The starting design was a 114-residue nanobody modelled against the divalent-cation tolerance protein CutA from Pleistophoridae, or possibly one domain of it. Nothing was tested at the bench: all structures and effects on binding are model predictions.

Target sequence: MDFPIIIFTTFPNEKEADSILKTLLDKKLVACAQKTFQVESKYLWNGRVETDREVQTKMTTFHGYIPQIERVMSEMHSYDVYQFIVVKLDYVNEKYLKWMKEVIDSNKE

Starting design: QVQLVETGGGLVQPGGSLRLSCTASGFTFSNYSMTWYRQAPGKQRELVAVIKADGLIKNYTDSVRGRFTISRDNTKNMVYLQMNSLKPEDTAVYYCNVPRPRSWGQGTQVTVSS

Predicted structure:
Amino acid sequence: MDFPIIIFTTFPNEKEADSILKTLLDKKLVACAQKTFQVESKYLWNGRVETDREVQTKMTTFHGYIPQIERVMSEMHSYDVYQFIVVKLDYVNEKYLKWMKEVIDSNKE
Amino acid sequence: QVQLVETGGGLVQPGGSLRLSCTASGFTFSNYSMTWYRQAPGKQRELVAVIKADGLIKNYTDSVRGRFTISRDNTKNMVYLQMNSLKPEDTAVYYCNVPRPRSWGQGTQVTVSS
């Protein structure tokens, strides 16, 4: 049985985030997404702490869509190693979960 | 120390072509994706093209798709942007960029004008 998840990822700028989110929403691979603009990211790279300003996104969807979402990310994301962290949702209120299923399962081809 | 130096900008008539080059140093070039960005006067810097480290995956913003081609030569530490069918709206400073860790060149001016 498929289950609801949140996916966290980051982008170098808002335009890249918007382009990728538009693609994911148009393909009905995610039900919704939120952008947090701007976040300061600190990370280790070649033995040093690097600092960049990024756009963080939170995408709400179901586990079964991960392979298709990763395909879009690998093709469109400008990073070679991008964040893609999945959190399984313990609880989603009934009306919201129903809405998620309806918008993603609205396959009308 | 990461260094990116763009060359090849200039003045060109509409319909013309230019090829931009970016020389990279101070890092293992073949391990990194490279991008071209541009910034027109009074506008935000926008992504133009991406090429992944292995040179196989390329992506373009819609306004340049079919006219511009990004490429790389990992033996020379070079990334290129071939710009064909240039339009006045392509007028901008073009920047070479490493997306992560983020680094920018100083840019090269492209002006498309009759």

Residues are numbered sequentially along each chain, not by an antibody scheme. In CDR1, Tyr32 packed against and hydrogen-bonded to the target's Trp45, while Ser33 hydrogen-bonded to its Asp80. In CDR2, Val50 and Ile57 rested on the target's Ser78 and Glu75, and Lys52 hydrogen-bonded to the target backbone nearby. CDR3, from Pro99 to Arg102, lay across the target's Pro12, Tyr43, Trp45, Glu50, Asp52 and Tyr79. Framework Tyr37 hydrogen-bonded to the target's Asn13.

Carrying Y32W+K52M, the complex was predicted to be far less stable than with the starting design. The mutant had no reliable pose, so its contacts are unknown. Methionine lacks the amino group with which Lys52 bonded to the target backbone at Ser74, His77 and Tyr79, a plausible cause, although the bulkier Trp32 may also have contributed.

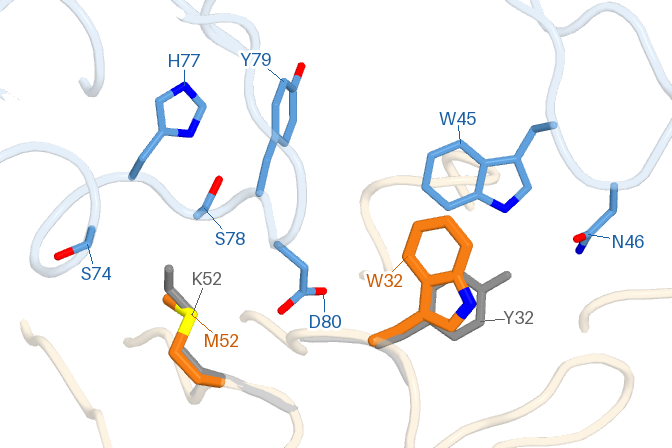
K52M and Y32W laid onto the earlier pose near the target's Trp45, Ser74, His77 and Tyr79, with old side chains gray, new ones orange and target residues blue. These views use one predicted model apiece and draw its polar contacts as dashes; the description keeps to bonds found in a majority of the models.

Against the starting design, T35V+V50F+N59R+P99E was predicted to make a better binder. Phe50 spread over the target's Met76, His77 and Ser78, where valine had reached only Ser78, and Arg59 packed on Met76, which asparagine had grazed. Glu99 kept the target's Tyr79 and traded Ser78 for Pro12, while Val35, like threonine, hardly met Ser78. The binder's Phe27 replaced Tyr32 in packing on Trp45, and Arg102 lost its hydrogen bond to Tyr79. Broader coverage around Met76 may explain the gain. This became the best design so far.

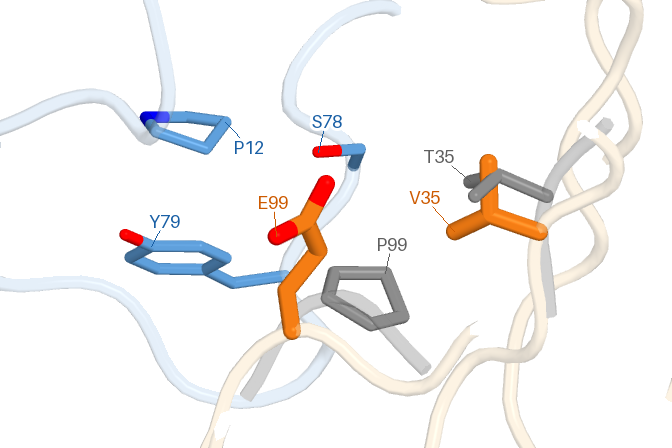
P99E and T35V beside the target's Pro12, Ser78 and Tyr79.

With N31D+F50V+E99G+P101G, binding was likely to be far poorer, and the model could not place the binder with confidence. Valine removed the ring covering the target's Met76 and His77, and the glycines removed side chains that had rested on its Pro12, Tyr79, Trp45 and Glu50, perhaps also loosening CDR3. Asp31 put a negative charge near the target's Asp80.

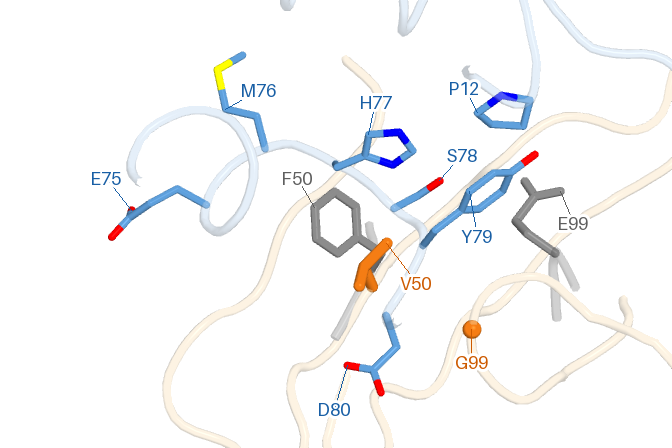
F50V and E99G with the target's Pro12, Met76, His77 and Tyr79.

Predicted binding strength for F50V+R59N was far lower than for the best design so far, with no dependable pose. This mutant restored only the starting residues at positions 50 and 59, both too short to have packed on the target's Met76. At least one of Phe50 and Arg59 therefore seemed important in this background.

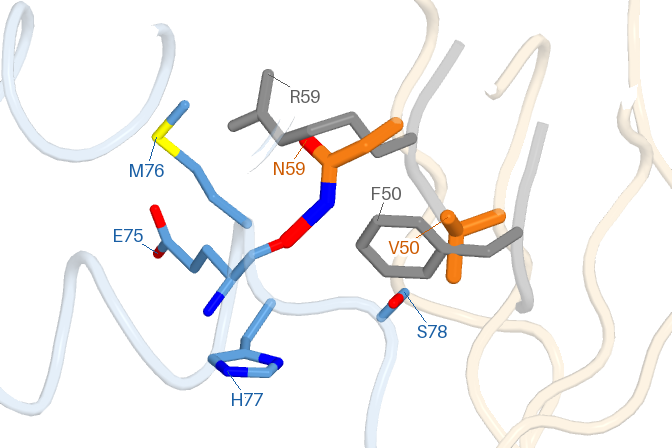
F50V and R59N facing the target's Glu75, Met76, His77 and Ser78.

When F50W+R59E+R100K was introduced, modelled binding declined sharply and the pose became uncertain. Tryptophan may have been too large for Phe50's place, and Glu59 reversed a charge near the target's acidic Glu75. Lys100 stayed positive but lacked the flat guanidinium group of the arginine that had lain against the target's Tyr43 and Tyr79.

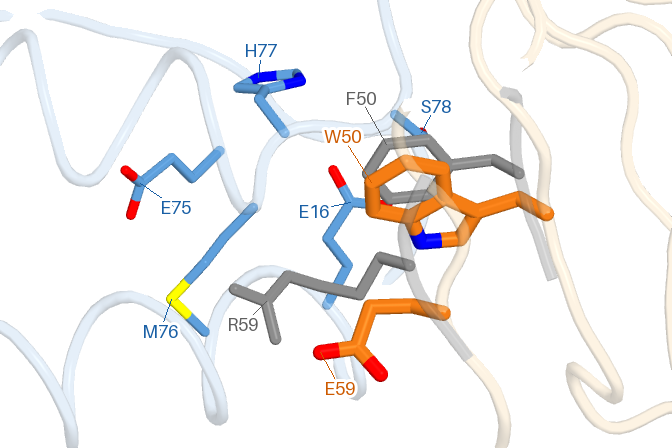
F50W and R59E near the target's Glu16, Glu75 and Met76.

Carrying A53K+R59N+E99G+P101G, the complex appeared far less stable in the model, which found no trustworthy pose. Ala53 had bonded to the target's Asp80 through its backbone, so a long lysine offered no certain benefit. Phe50 remained, but could not offset changes that included shortening Arg59 over the target's Met76 and stripping two CDR3 side chains.

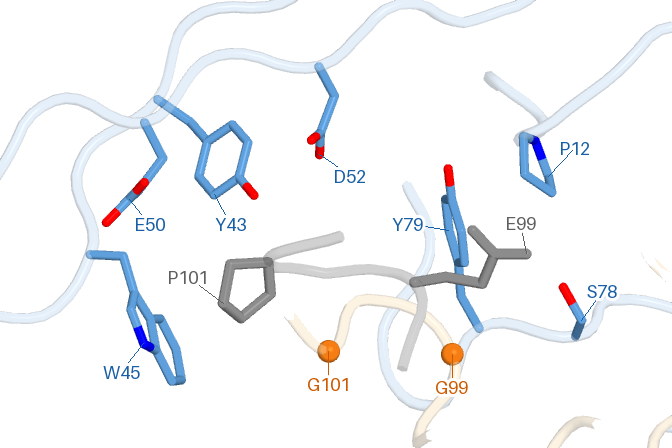
E99G and P101G with the target's Pro12, Trp45, Glu50 and Tyr79.

Against the best design so far, Y32K+R100E+R102N was predicted to leave a far poorer binder, without a credible pose. Arg100 had packed on the target's Tyr43 and Tyr79, and Arg102 on its Pro12 and Asp52. Removing both positive charges and adding a negative one probably suited this acidic patch badly. Lys32 also replaced a tyrosine bonded to the target's Trp45, with no separable effect.

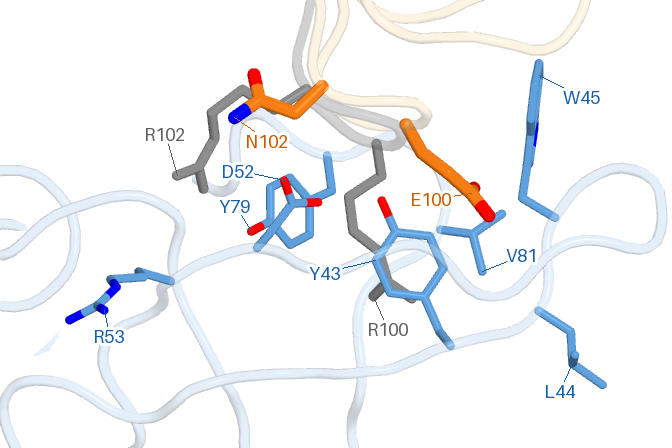
R100E and R102N laid onto the earlier pose near the target's Tyr43, Asp52 and Tyr79.

With N31D+Y32P+S33Q+I57A, binding was expected to be much poorer, and no pose was convincing. Ser33 had fitted closely against the target's Asp80 and Ser78 backbone, where glutamine may have lacked room. Proline could have distorted CDR1, Asp31 risked repelling Asp80, and Ala57 shortened the side chain resting on the target's Glu75.

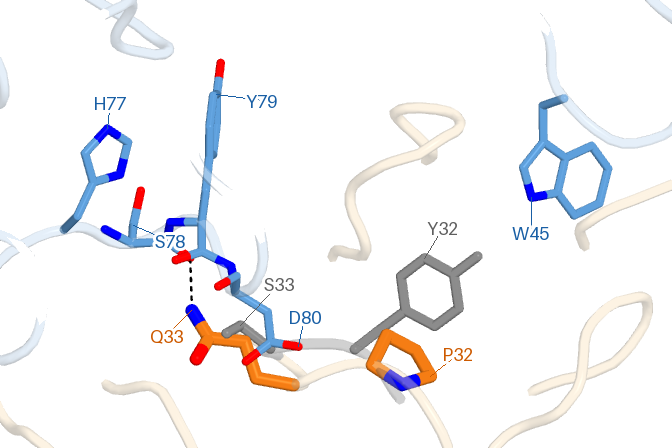
S33Q and Y32P beside the target's Trp45, Ser78 and Asp80.

Computed binding strength for Y32K+K52V was far lower, and the binder's placement was unresolved. Like methionine earlier, Val52 could not donate side-chain hydrogen bonds to the target backbone at Ser74, His77 and Tyr79. Lysine's positive charge should suit this spot, where a target helix ends and exposes carbonyls, though both mutants also changed Tyr32.

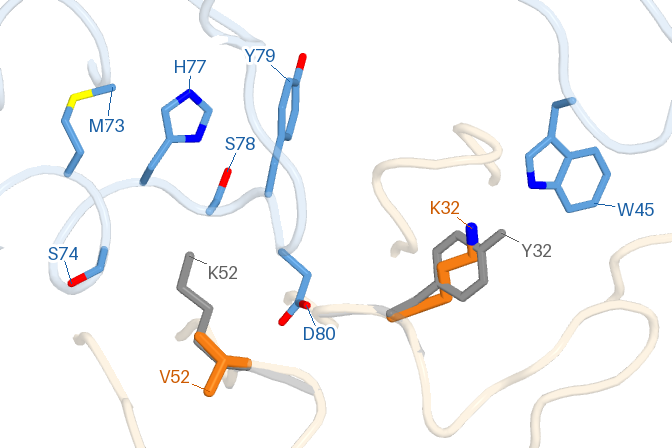
K52V and Y32K laid onto the earlier pose near the target's Trp45, Ser74, His77 and Tyr79.

When F50L+R59Y was introduced, predicted binding fell steeply, leaving no reliable pose. Leucine kept position 50 hydrophobic but lacked a flat ring, and tyrosine replaced Arg59's flexible, charged chain with a rigid, neutral one. Generic hydrophobic bulk apparently did not suffice around the target's Met76.

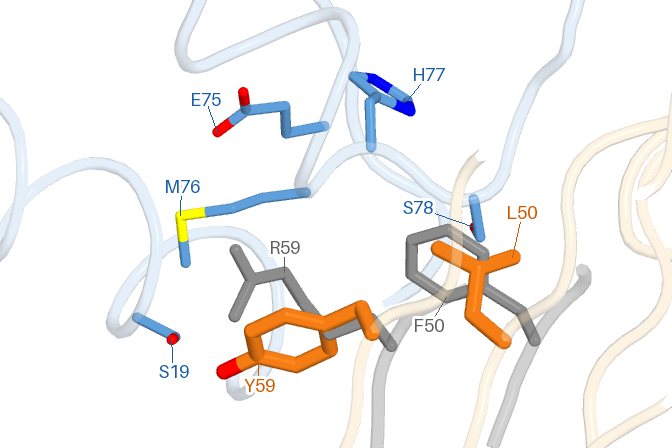
F50L and R59Y facing the target's Glu75, Met76, His77 and Ser78.

Carrying A53S+E99N, the complex was predicted to be more stable than with the best design so far. Ser53 kept the backbone hydrogen bond to the target's Asp80 and added one from its hydroxyl. Asn99 gave up the target's Pro12 but stayed on Tyr79, to which the binder's Arg102 bonded again. The new bonds may have helped, as may removing a negative charge facing an acidic surface. Both mutations were carried forward.

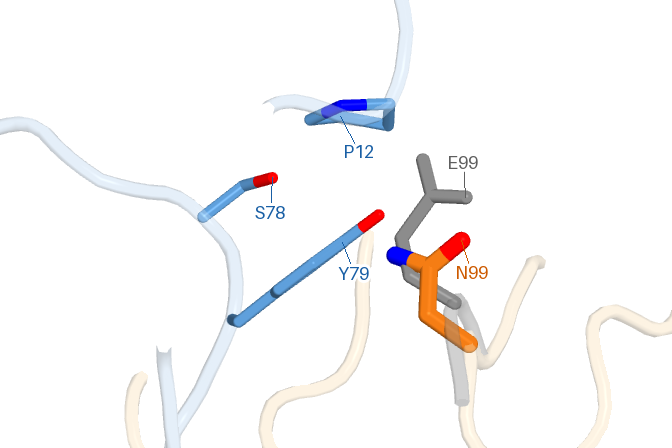
E99N with the target's Pro12, Ser78 and Tyr79.

Against this new best design, Y32K+F50L+R100K+R102S was predicted to give a far poorer binder. Leu50 reached the target's Ser78 but not Met76 or His77. Ser102 only brushed the target's Asp52, losing arginine's packing on Pro12 and its bonds to Tyr79 and the Arg53 backbone. The binder's Phe27 and Ser33 also lost contacts. These losses apparently outweighed Lys100's added packing on the target's Tyr79 and salt bridge to Glu54. Lys32 packed on Trp45 where tyrosine had hydrogen-bonded.

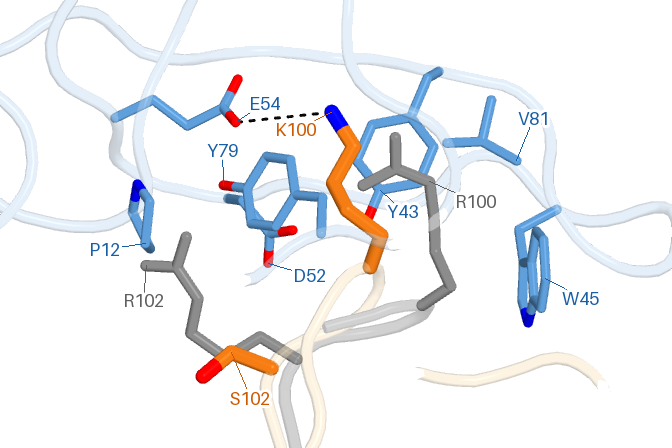
R100K and R102S near the target's Pro12, Asp52, Glu54 and Tyr79.

With F50H+I57L+N99I, binding was likely to be far poorer, and the model settled on no clear pose. Histidine offered a smaller, more polar ring to the target's Met76 and His77, and branched Ile99 may have fitted badly against its Tyr79. Ile57 had by then only skimmed the target's Ser74 and Glu75, making leucine a less obvious cause.

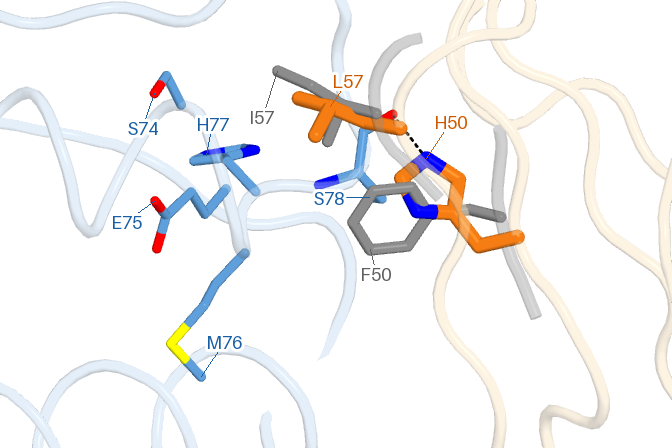
F50H and I57L beside the target's Ser74, Glu75, Met76 and His77.

Binding strength for F50V+S53K+R59N was computed to be far lower, again without a dependable pose. The paired reversion over the target's Met76 had already fared badly and could account for this. Lys53 also removed the hydroxyl bonded to the target's Asp80.

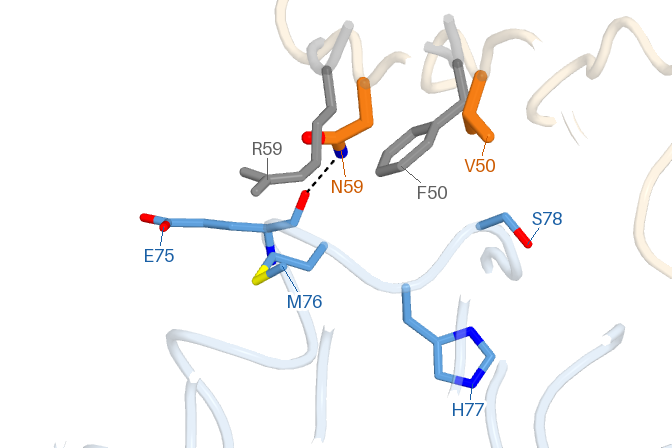
F50V and R59N with the target's Glu75, Met76, His77 and Ser78.

When Y32K+S33A+S53A was introduced, predicted binding improved. Lys32 lost tyrosine's hydrogen bond and only grazed the target's Trp45 and Asp80. Ala33 gave up serine's hydrogen bonds and packed on the target's Tyr79 and Asp80, while Ala53 kept just the backbone bond to Asp80. The binder's Arg102 gained a backbone hydrogen bond to the target's Asp52. With so many polar contacts lost, the contacts do not readily explain the gain, though lysine's charge may have suited Asp80. This became the best design so far, suggesting that Lys32 alone had not caused the earlier declines.

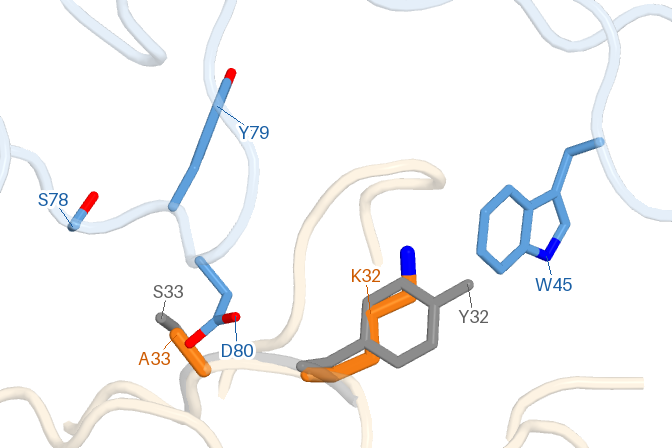
S33A and Y32K near the target's Trp45, Tyr79 and Asp80.

Carrying A33S+R59N+N99G, the complex looked far less stable in the model, and its pose was unreliable. Ser33 had been tolerated before, so the likelier causes were shortening Arg59 over the target's Met76 and removing the Asn99 side chain from its Tyr79.

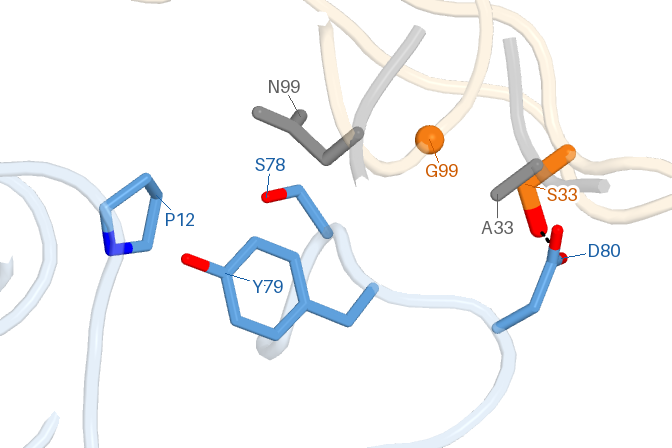
A33S and N99G with the target's Ser78, Tyr79 and Asp80.

Against the best design so far, V35I+F50P+R100N was predicted to make a far poorer binder, with no convincing placement. Arg100 now hydrogen-bonded to the target's Thr10, packed on Tyr43 and Tyr79, and formed a salt bridge with Glu54; short, neutral asparagine was unlikely to do all this. Pro50 removed the aromatic ring and may have disrupted the binder's strand, while Ile35 enlarged a residue at the margin of contact.

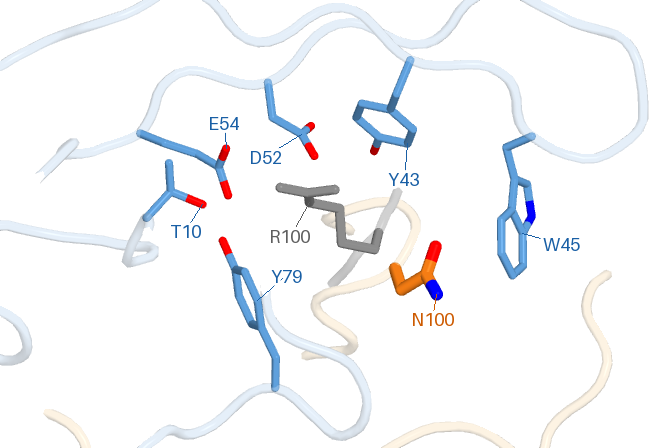
R100N laid onto the earlier pose among the target's Thr10, Tyr43, Glu54 and Tyr79.

With A33N+F50Q+R100L, binding was expected to be much poorer, and the pose was uncertain. Leu100 might still pack on the target's tyrosines but could not pair with its Glu54. Gln50 put a flexible polar group in place of the ring on the target's Met76, and Asn33 may have crowded its Tyr79 and Asp80.

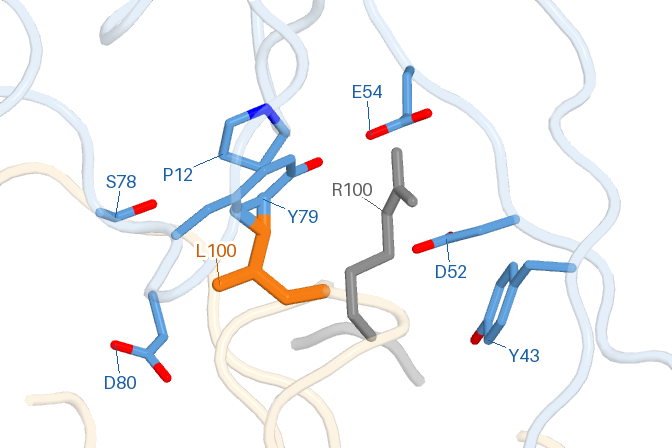
R100L beside the target's Tyr43, Glu54 and Tyr79.

Predicted binding strength for K32R+V35I+F50N+P101V was far lower, with no trustworthy pose. Asn50 was probably too small and polar to cover the target's Met76 and His77, and Val101 gave up the rigid ring that had lain on its Trp45 and Glu50. Arg32 and Ile35 were conservative changes at positions making little contact.

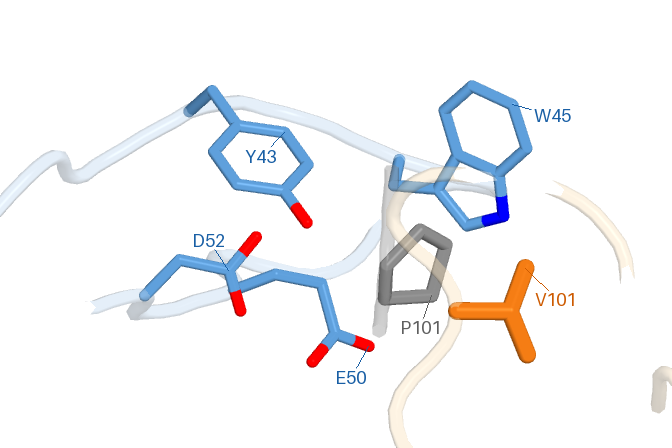
P101V with the target's Tyr43, Trp45, Glu50 and Asp52.

The best design overall was the one produced by Y32K+S33A+S53A, differing from the start by Y32K+S33A+T35V+V50F+N59R+P99N. It was predicted to bind far better than the starting design, with moderate confidence in the modelled interface.

Final design: QVQLVETGGGLVQPGGSLRLSCTASGFTFSNKAMVWYRQAPGKQRELVAFIKADGLIKRYTDSVRGRFTISRDNTKNMVYLQMNSLKPEDTAVYYCNVNRPRSWGQGTQVTVSS

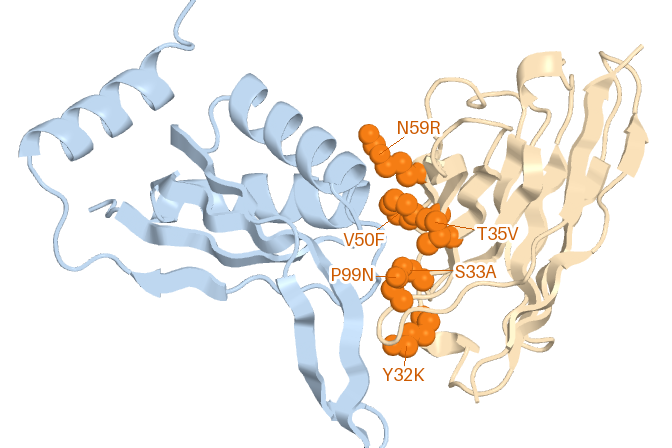
The whole final complex, with the target pale blue, the binder pale orange and side chains that differ from the start as orange spheres.

For this target, the predictions favored a binder with Phe50 over the target's Met76, His77 and Ser78, Arg59 alongside on Met76, and Lys52 bonding to the neighbouring backbone. In CDR3 they favored neutral Asn99 on the target's Tyr79, Pro101 on Trp45 and Glu50, and long, positive Arg100 and Arg102 reaching the aromatic and acidic patch of Tyr43, Tyr79, Asp52 and Glu54. Small residues suited binder positions 33 and 53 beside the target's Asp80, with no need for hydroxyls once Lys32 was present. Framework Tyr37 and Glu46 added a hydrogen bond to the target's Asn13 and a salt bridge to its Lys15, but were never varied.

The predictions argued against replacing Phe50, Lys52, Arg59 or the CDR3 arginines, putting glycine in CDR3, enlarging position 33, and swapping positive residues for acidic ones. Every mutant combined several mutations, so these preferences remain inferences from groups of changes.